A nanobody against a bacterial nucleotidyltransferase domain protein

The target was a bacterial protein containing a polymerase beta nucleotidyltransferase domain. Its site included an acidic patch (Asp42, Asp44, Asp75), a strand running from Leu73 to Asp78, a helical face from Phe54 to Asp66, and a loop and helix from His81 to His90.

Target sequence: MDFGLKEFDLSYIIKKVSEFNEIEKAVIFGSRAKGNYKAGSDIDIAIMGDKVNFDVMSKLHSLLEDRGPLPYLFDIIDYTHLNHDELKAHIDRVGKVIYEKTVSNEKE

Starting nanobody: EVQLVESGGGLVQPGGSLRLSCAASGFTRRIFLMAWFRQAPGKEREFVAESIRGFGARYGASVVGRFTMSRDDSKNTVYLQMNSLRAEDTAVYYCAAATRFYTPNGPYYWGQGTLVTVSS

A model of the two together, with the target as the first chain:
């Protein structure tokens, strides 16, 4: 599953997400998960984790869009603290997991 | 320069209706979320409604069933249709927008507000 992304681009996203211990799981949703994207479509990512907060979200967005080598715009959602039931249900239905933290990723 | 401009506020009688507009300009990317908040004198800002791109609106408990939010993505404009207005709906109504990432606490871009007064 490539979401209309090059292998390098997807690997980069996964790597940056994995650098945050607070992030337990990440999911691509929206047009890229449904397959109806255009070349310029944003990448919609839902982030899960009880410890995810404003600081984590801001830093991740900066690493993906501002400081990274990728040409995409990103919309990132704090799923765990999301209050929008319809959006949460959409993510649950069509979202594709790209990263899930393992026990071995926890800090020692 | 990013701007959110509210319009349509005014004086209306109890039981009446009013339609607010919020036009967004200067955004260089899609607006993920548009929202309405309100603040009555001496009170904390209260959530009224939000619309996430591609999804239906969510409403605050005090306005559900009376207010309807709609969105015209081609114009980056949202509307708030307010029906069955009550004195307690008197407030400055603020438009808000989020891009990039969403948390419950922002960050948001804010308009300057439009005053709605419900009074005989």

Numbering is sequential along each chain and follows no antibody scheme, and mutations always refer to the binder. All structures and outcomes were computed by modelling, and none was measured.

Round 1 made R100K in CDR3, which was predicted to leave binding unchanged. Like arginine, lysine lay against the target's His61 and paired its backbone with Ile76. Neither contact needed arginine's particular tip. The starting sequence remained the working design.

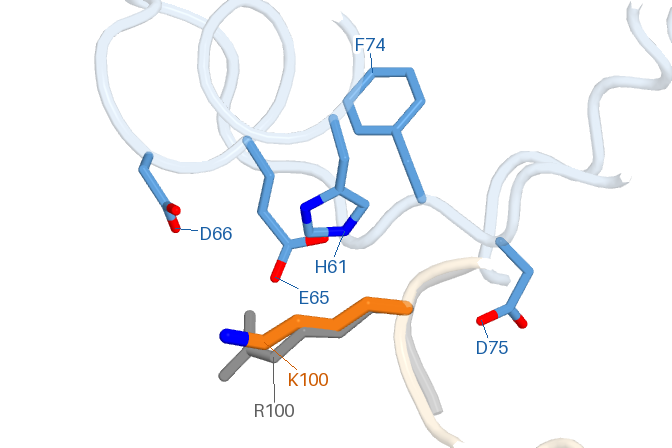
R100K near the target's His61, Glu65 and Asp66, with the old side chain gray, the new one orange and target residues blue. The close-ups each come from a single predicted structure, whose polar contacts are dashed; a bond that most other predictions lack is treated as absent in the text.

Round 2 tried F32Y in CDR1, and the variant matched the working design in predicted binding. Both rings rested on the target's Asp75 and Ile77, and the added hydroxyl found no hydrogen-bond partner there. The mutation was not kept.

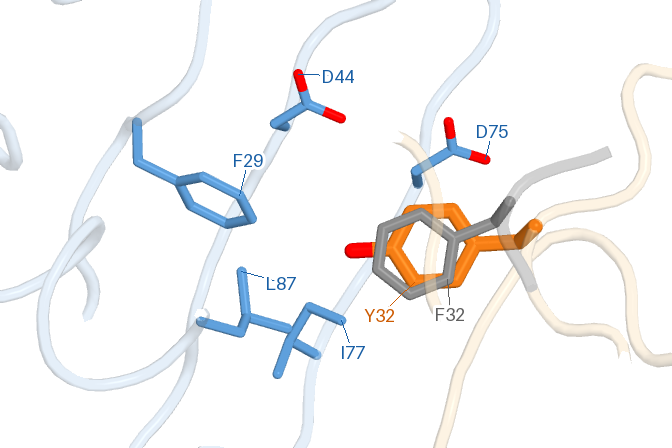
F32Y with the target's Asp75 and Ile77.

Round 3 combined R53F/P104H, which seemed to help binding in the model. In CDR2, Arg53 gave up salt bridges to the target's Asp44 and Asp75, and phenylalanine made no lasting contact in their place. In CDR3, His104 traded proline's packing on the target's His81 for a hydrogen bond to Asn83. The binder's Thr103 also gained a hydrogen bond to the target's Asp78. This round could not apportion the credit, and both mutations entered the working design.

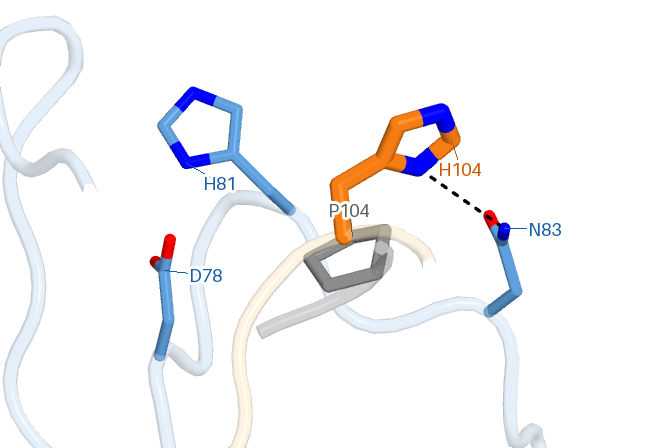
P104H with the target's Asp78, His81 and Asn83.

Round 4 introduced R29W/F32V in CDR1 and brought a steep decline in predicted binding. Arg29 had formed salt bridges with the target's Glu65 and Asp75 and a hydrogen bond to the Phe74 backbone, while Phe32 had covered Asp75, Ile77 and Leu87. The variant could not be placed reliably, so its contacts were unknown. Losing a charge and a broad ring together was a plausible cause, and the pair was discarded.

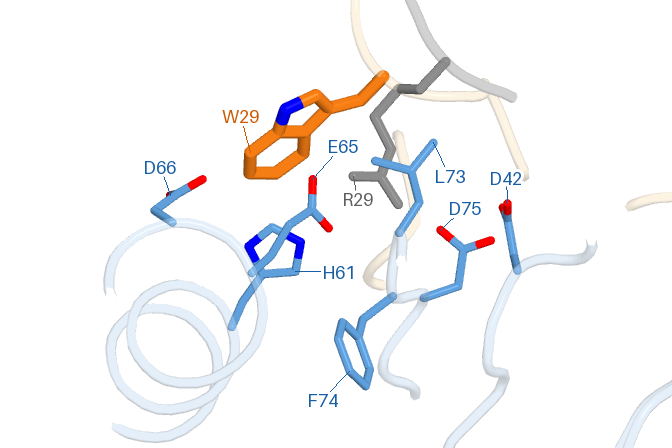
R29W laid onto the earlier design's pose, near the target's Glu65, Phe74 and Asp75.

Round 5 made I52F in CDR2, which increased predicted affinity. Isoleucine had touched the target's His84 and Leu87, and phenylalanine kept both while reaching Leu82. The larger ring probably covered this leucine-rich surface more fully. Elsewhere, some hydrogen bonds disappeared, but the binder's Arg100 gained salt bridges to the target's Glu65 and Asp66. Phe52 was carried forward.

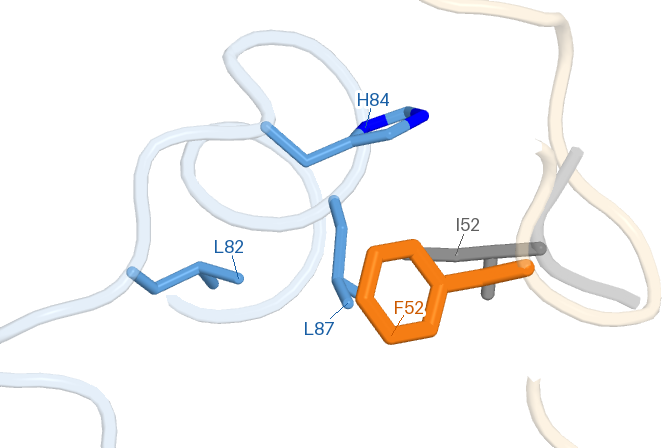
I52F with the target's Leu82, His84 and Leu87.

Round 6 applied the reversion H104P, which boosted modelled binding. By then histidine only grazed the target's His81, whereas proline sat firmly against it, and the binder's Tyr102 gained contact with the target's Ile77. Proline was retained. The result suggested that R53F had driven the gain in round 3, although position 52 had changed in between.

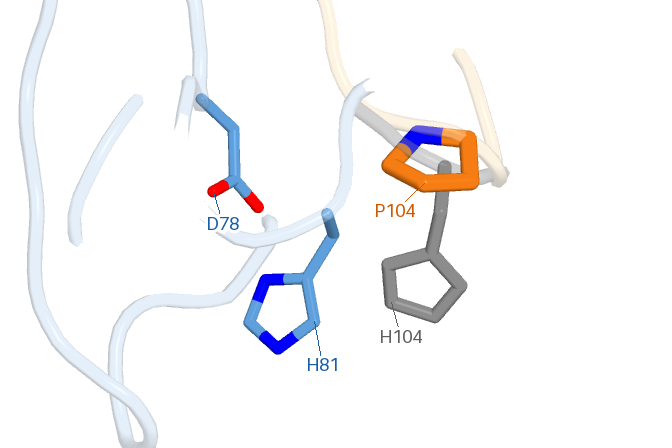
H104P with the target's Asp78 and His81.

Round 7 tested F32R, which left the working design the better predicted binder by a wide margin. Phe32 had leaned on the target's Asp75, an apparently natural partner for arginine, yet no dependable bound structure emerged. Contacts therefore could not explain the drop, and the mutation was set aside.

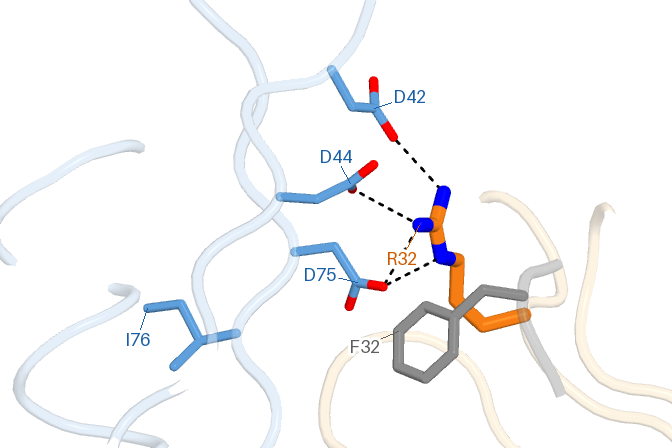
F32R with the target's Asp42, Asp44 and Asp75.

Round 8 made P104T, which seemed to hurt modelled binding. Threonine merely brushed the target's His81 and Asn83, and the binder's Arg100 lost a backbone hydrogen bond to the target's Asp75. Poorer packing against His81 was a likely cause, so proline stayed.

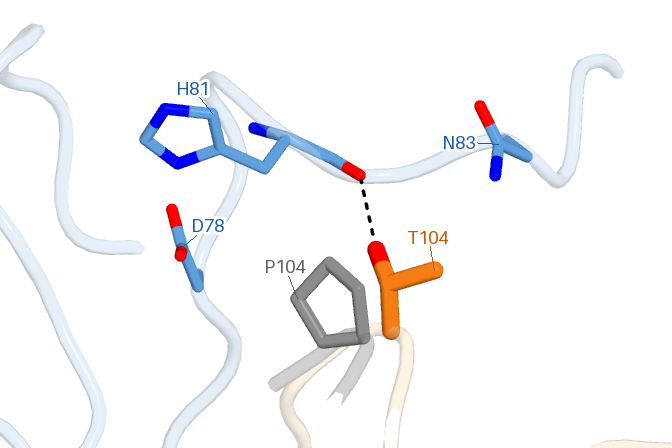
P104T with the target's His81 and Asn83.

Round 9 introduced R100T/P104S, and predicted binding fell sharply. Thr100 still touched the target's His61 and paired with the Ile76 backbone, but being short and neutral, it could not keep the salt bridges to Glu65 and Asp66. Ser104 hardly reached His81. Either loss could have contributed, and neither mutation was kept.

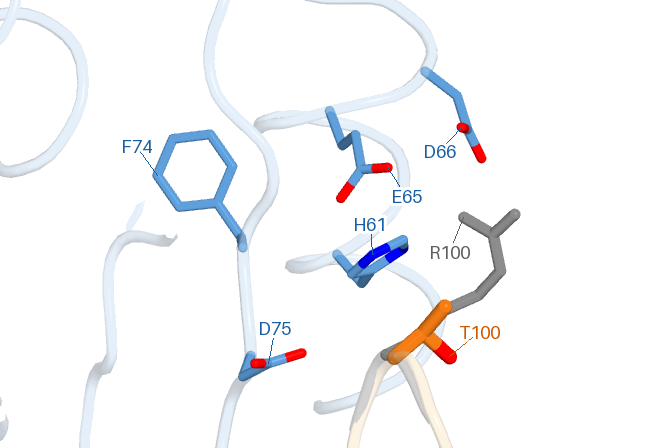
R100T with the target's His61, Glu65 and Asp66.

Round 10 tried F101W in CDR3, which greatly decreased predicted affinity. Phe101 had nestled among the target's Phe54, Met57, Ser58, His61 and Ile76. Tryptophan lost Phe54, and the neighbouring binder residue Arg100 lost its salt bridge to the target's Asp66. The double ring apparently fitted poorly between helix and strand, and it was rejected.

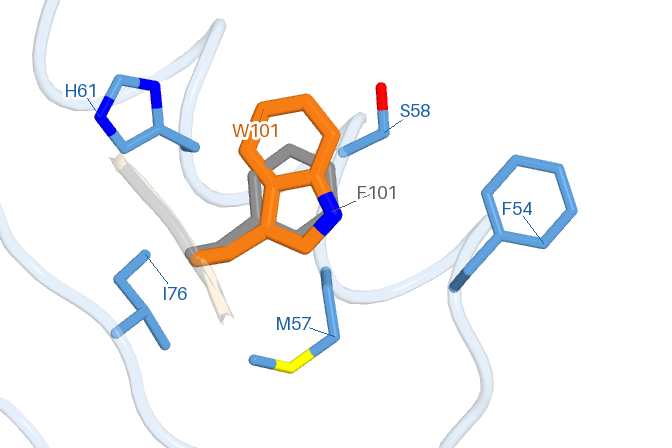
F101W with the target's Phe54, Met57, Ser58, His61 and Ile76.

Round 11 made F101G, which strongly reduced modelled binding. All the ring's packing vanished, leaving only a backbone hydrogen bond to the target's Asp75. Together with round 10, this suggested a pocket that needed filling by a side chain of about phenylalanine's size and shape. Phe101 remained.

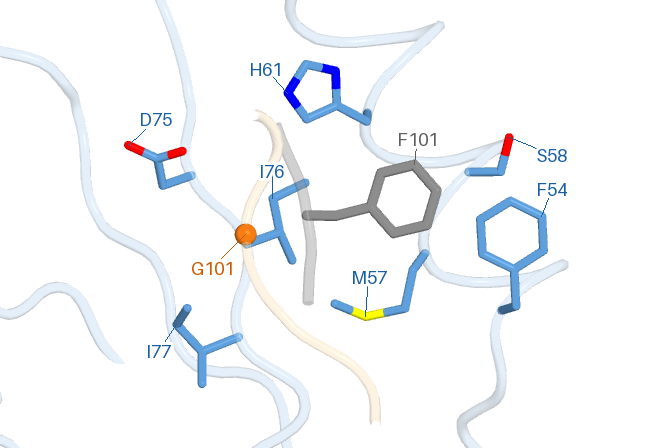
F101G with the target's Phe54, Met57, His61, Asp75 and Ile76.

Round 12 paired F55Y/R58N in CDR2, and the working design remained the better predicted binder. Tyr55 kept the ring's contacts with the target's Glu86, Leu87 and His90 and added a hydrogen bond to His90. Asn58 still touched His84 but swapped packing on Asn83 for a hydrogen bond to its backbone. The extra hydrogen bonds did not add up to a benefit, perhaps because they only replaced bonds to water. Blame could not be assigned, and both mutations were dropped.

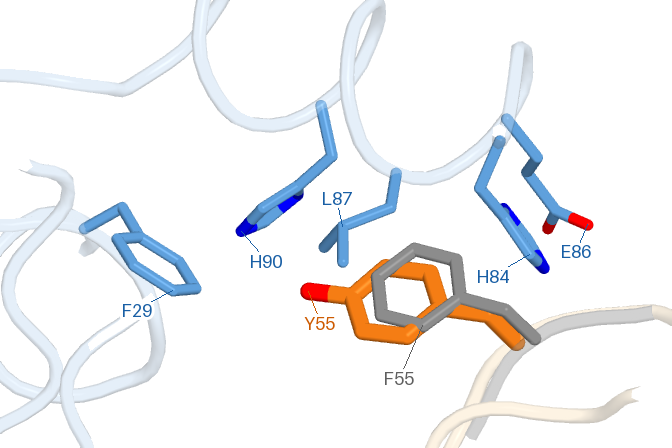
F55Y with the target's Glu86, Leu87 and His90.

Round 13 combined F32R/A98I, which seemed to help binding in the prediction. Where phenylalanine had touched only the target's Asp75, Arg32 formed salt bridges with Asp44 and Asp75 and lay along Phe29 and Ile77. Position 98, in CDR3, made no persistent target contact before or after. Yet F32R alone had fared very poorly on the same working design in round 7, so Ile98 made the difference, possibly by supporting the loops from within the nanobody. Both mutations were adopted.

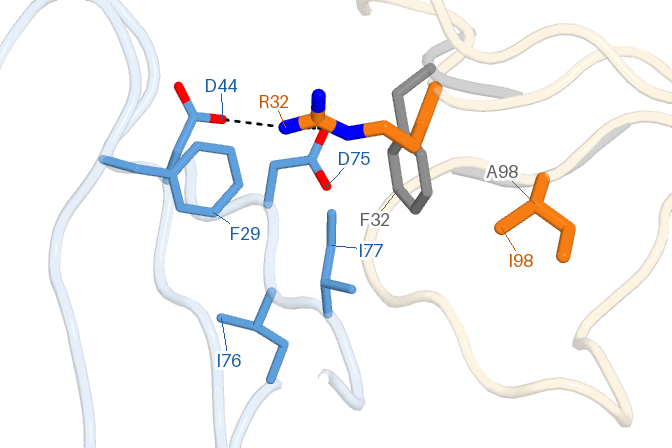
F32R/A98I with the target's Phe29, Asp44, Asp75 and Ile77.

Round 14 introduced R32F/F55H and produced no appreciable shift in predicted binding. Phe32 gave up the salt bridges but still covered the target's Asp75 and Ile77, and the binder's Arg29 regained a salt bridge to Asp75 that it had lost in round 13. His55 kept the target's Leu87 and His90 but lost Glu86. With Ile98 present, arginine at 32 thus looked dispensable, though the two mutations might have offset each other. The working design was unchanged.

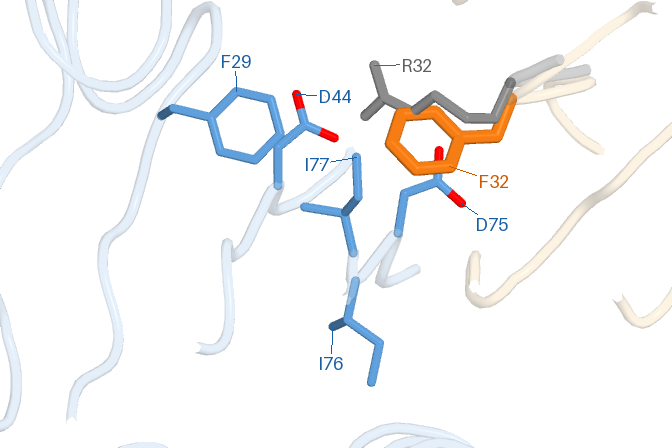
R32F with the target's Phe29, Asp44, Asp75 and Ile77.

Round 15 made R58N/P107L, which severely decreased predicted affinity. Arg58 had rested on the target's Asn83 and His84, and Pro107, in CDR3, on Phe54. The model gave no trustworthy placement for the variant. Replacing proline may have loosened CDR3, but R58N had also featured in the decline of round 12, so neither could be singled out. Both were discarded.

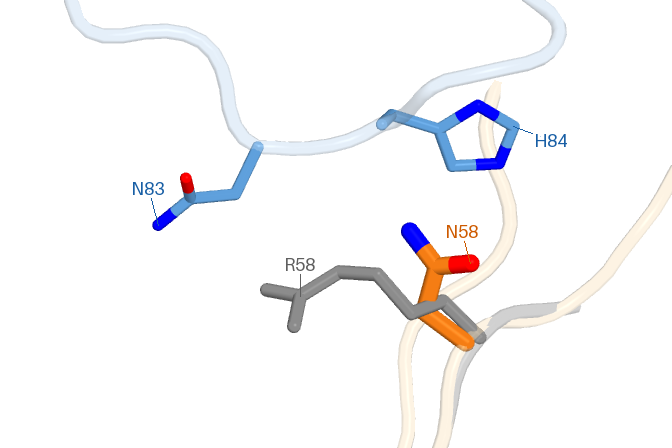
R58N laid onto the earlier design's pose, beside the target's Asn83 and His84.

Round 16 tried R29W/R30Y in CDR1, which greatly reduced modelled binding. Arg29 had engaged the target's Glu65, Leu73 and Phe74, while Arg30 had formed salt bridges with Asp42, Asp44 and Asp75. Trp29 held no stable contact and Tyr30 only skimmed Asp42. Neutral rings seemed a poor match for this acidic surface, and the arginines stayed.

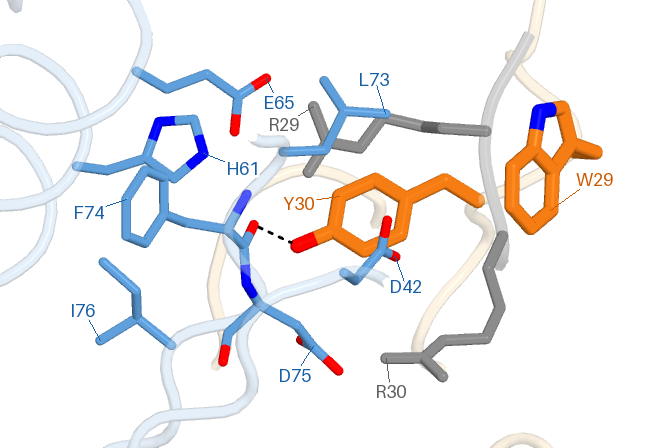
R29W/R30Y with the target's Asp42, Glu65, Leu73, Phe74 and Asp75.

Round 17 made P104R, and the variant roughly equalled the working design in predicted binding. Arginine packed against the target's His81 as proline had, which suggested that this contact mattered more than proline's rigidity. The mutation was not taken up.

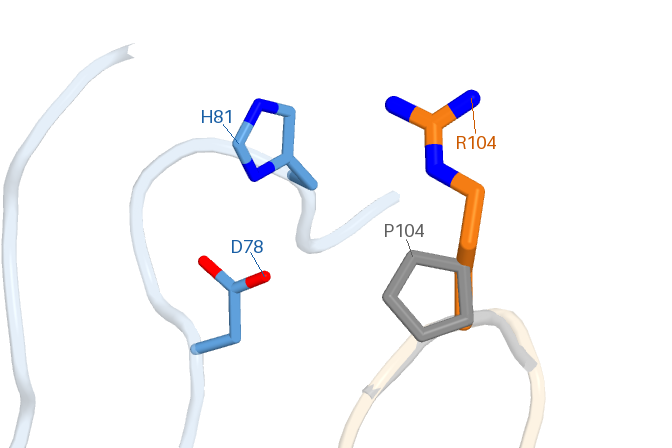
P104R with the target's Asp78 and His81.

The best design was the one from round 13, carrying F32R/I52F/R53F/A98I. It had a confidently modelled interface and was predicted to bind far better than the starting nanobody.

Final sequence: EVQLVESGGGLVQPGGSLRLSCAASGFTRRIRLMAWFRQAPGKEREFVAESFFGFGARYGASVVGRFTMSRDDSKNTVYLQMNSLRAEDTAVYYCAAITRFYTPNGPYYWGQGTLVTVSS

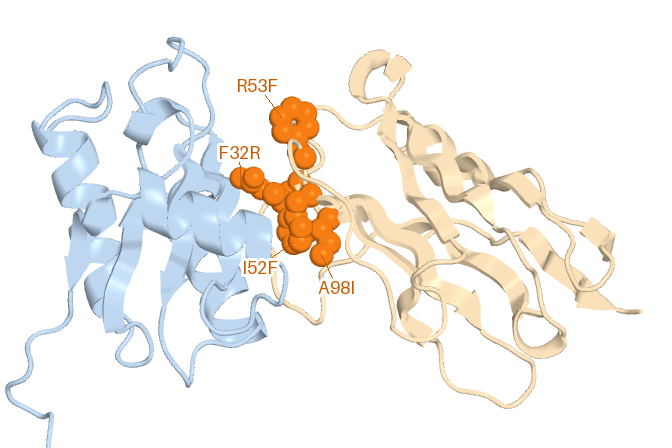
The final complex, with the target pale blue, the binder pale orange and side chains that differ from the start shown as orange spheres.

Overall, the predictions favored binder arginines at 29, 30 and 100, facing the target's acidic residues, although position 53 could give up its arginine for phenylalanine. In CDR3, they favored backbone pairing of positions 100 and 102 with the target's strand, phenylalanine at 101 in the pocket beside it, and proline or arginine at 104 against the target's His81. In CDR2, they favored phenylalanine at 52 and an aromatic ring at 55 over the target's Leu82 to His90 surface. Binder position 32 accepted an aromatic ring, or arginine when accompanied by Ile98.

The changes to avoid were tryptophan or glycine at 101, threonine at 104, and Arg32 without Ile98. Neutral replacements at 29, 30 and 100, and the loss of Arg58 or Pro107, were also disfavored, though each was tested only in combination.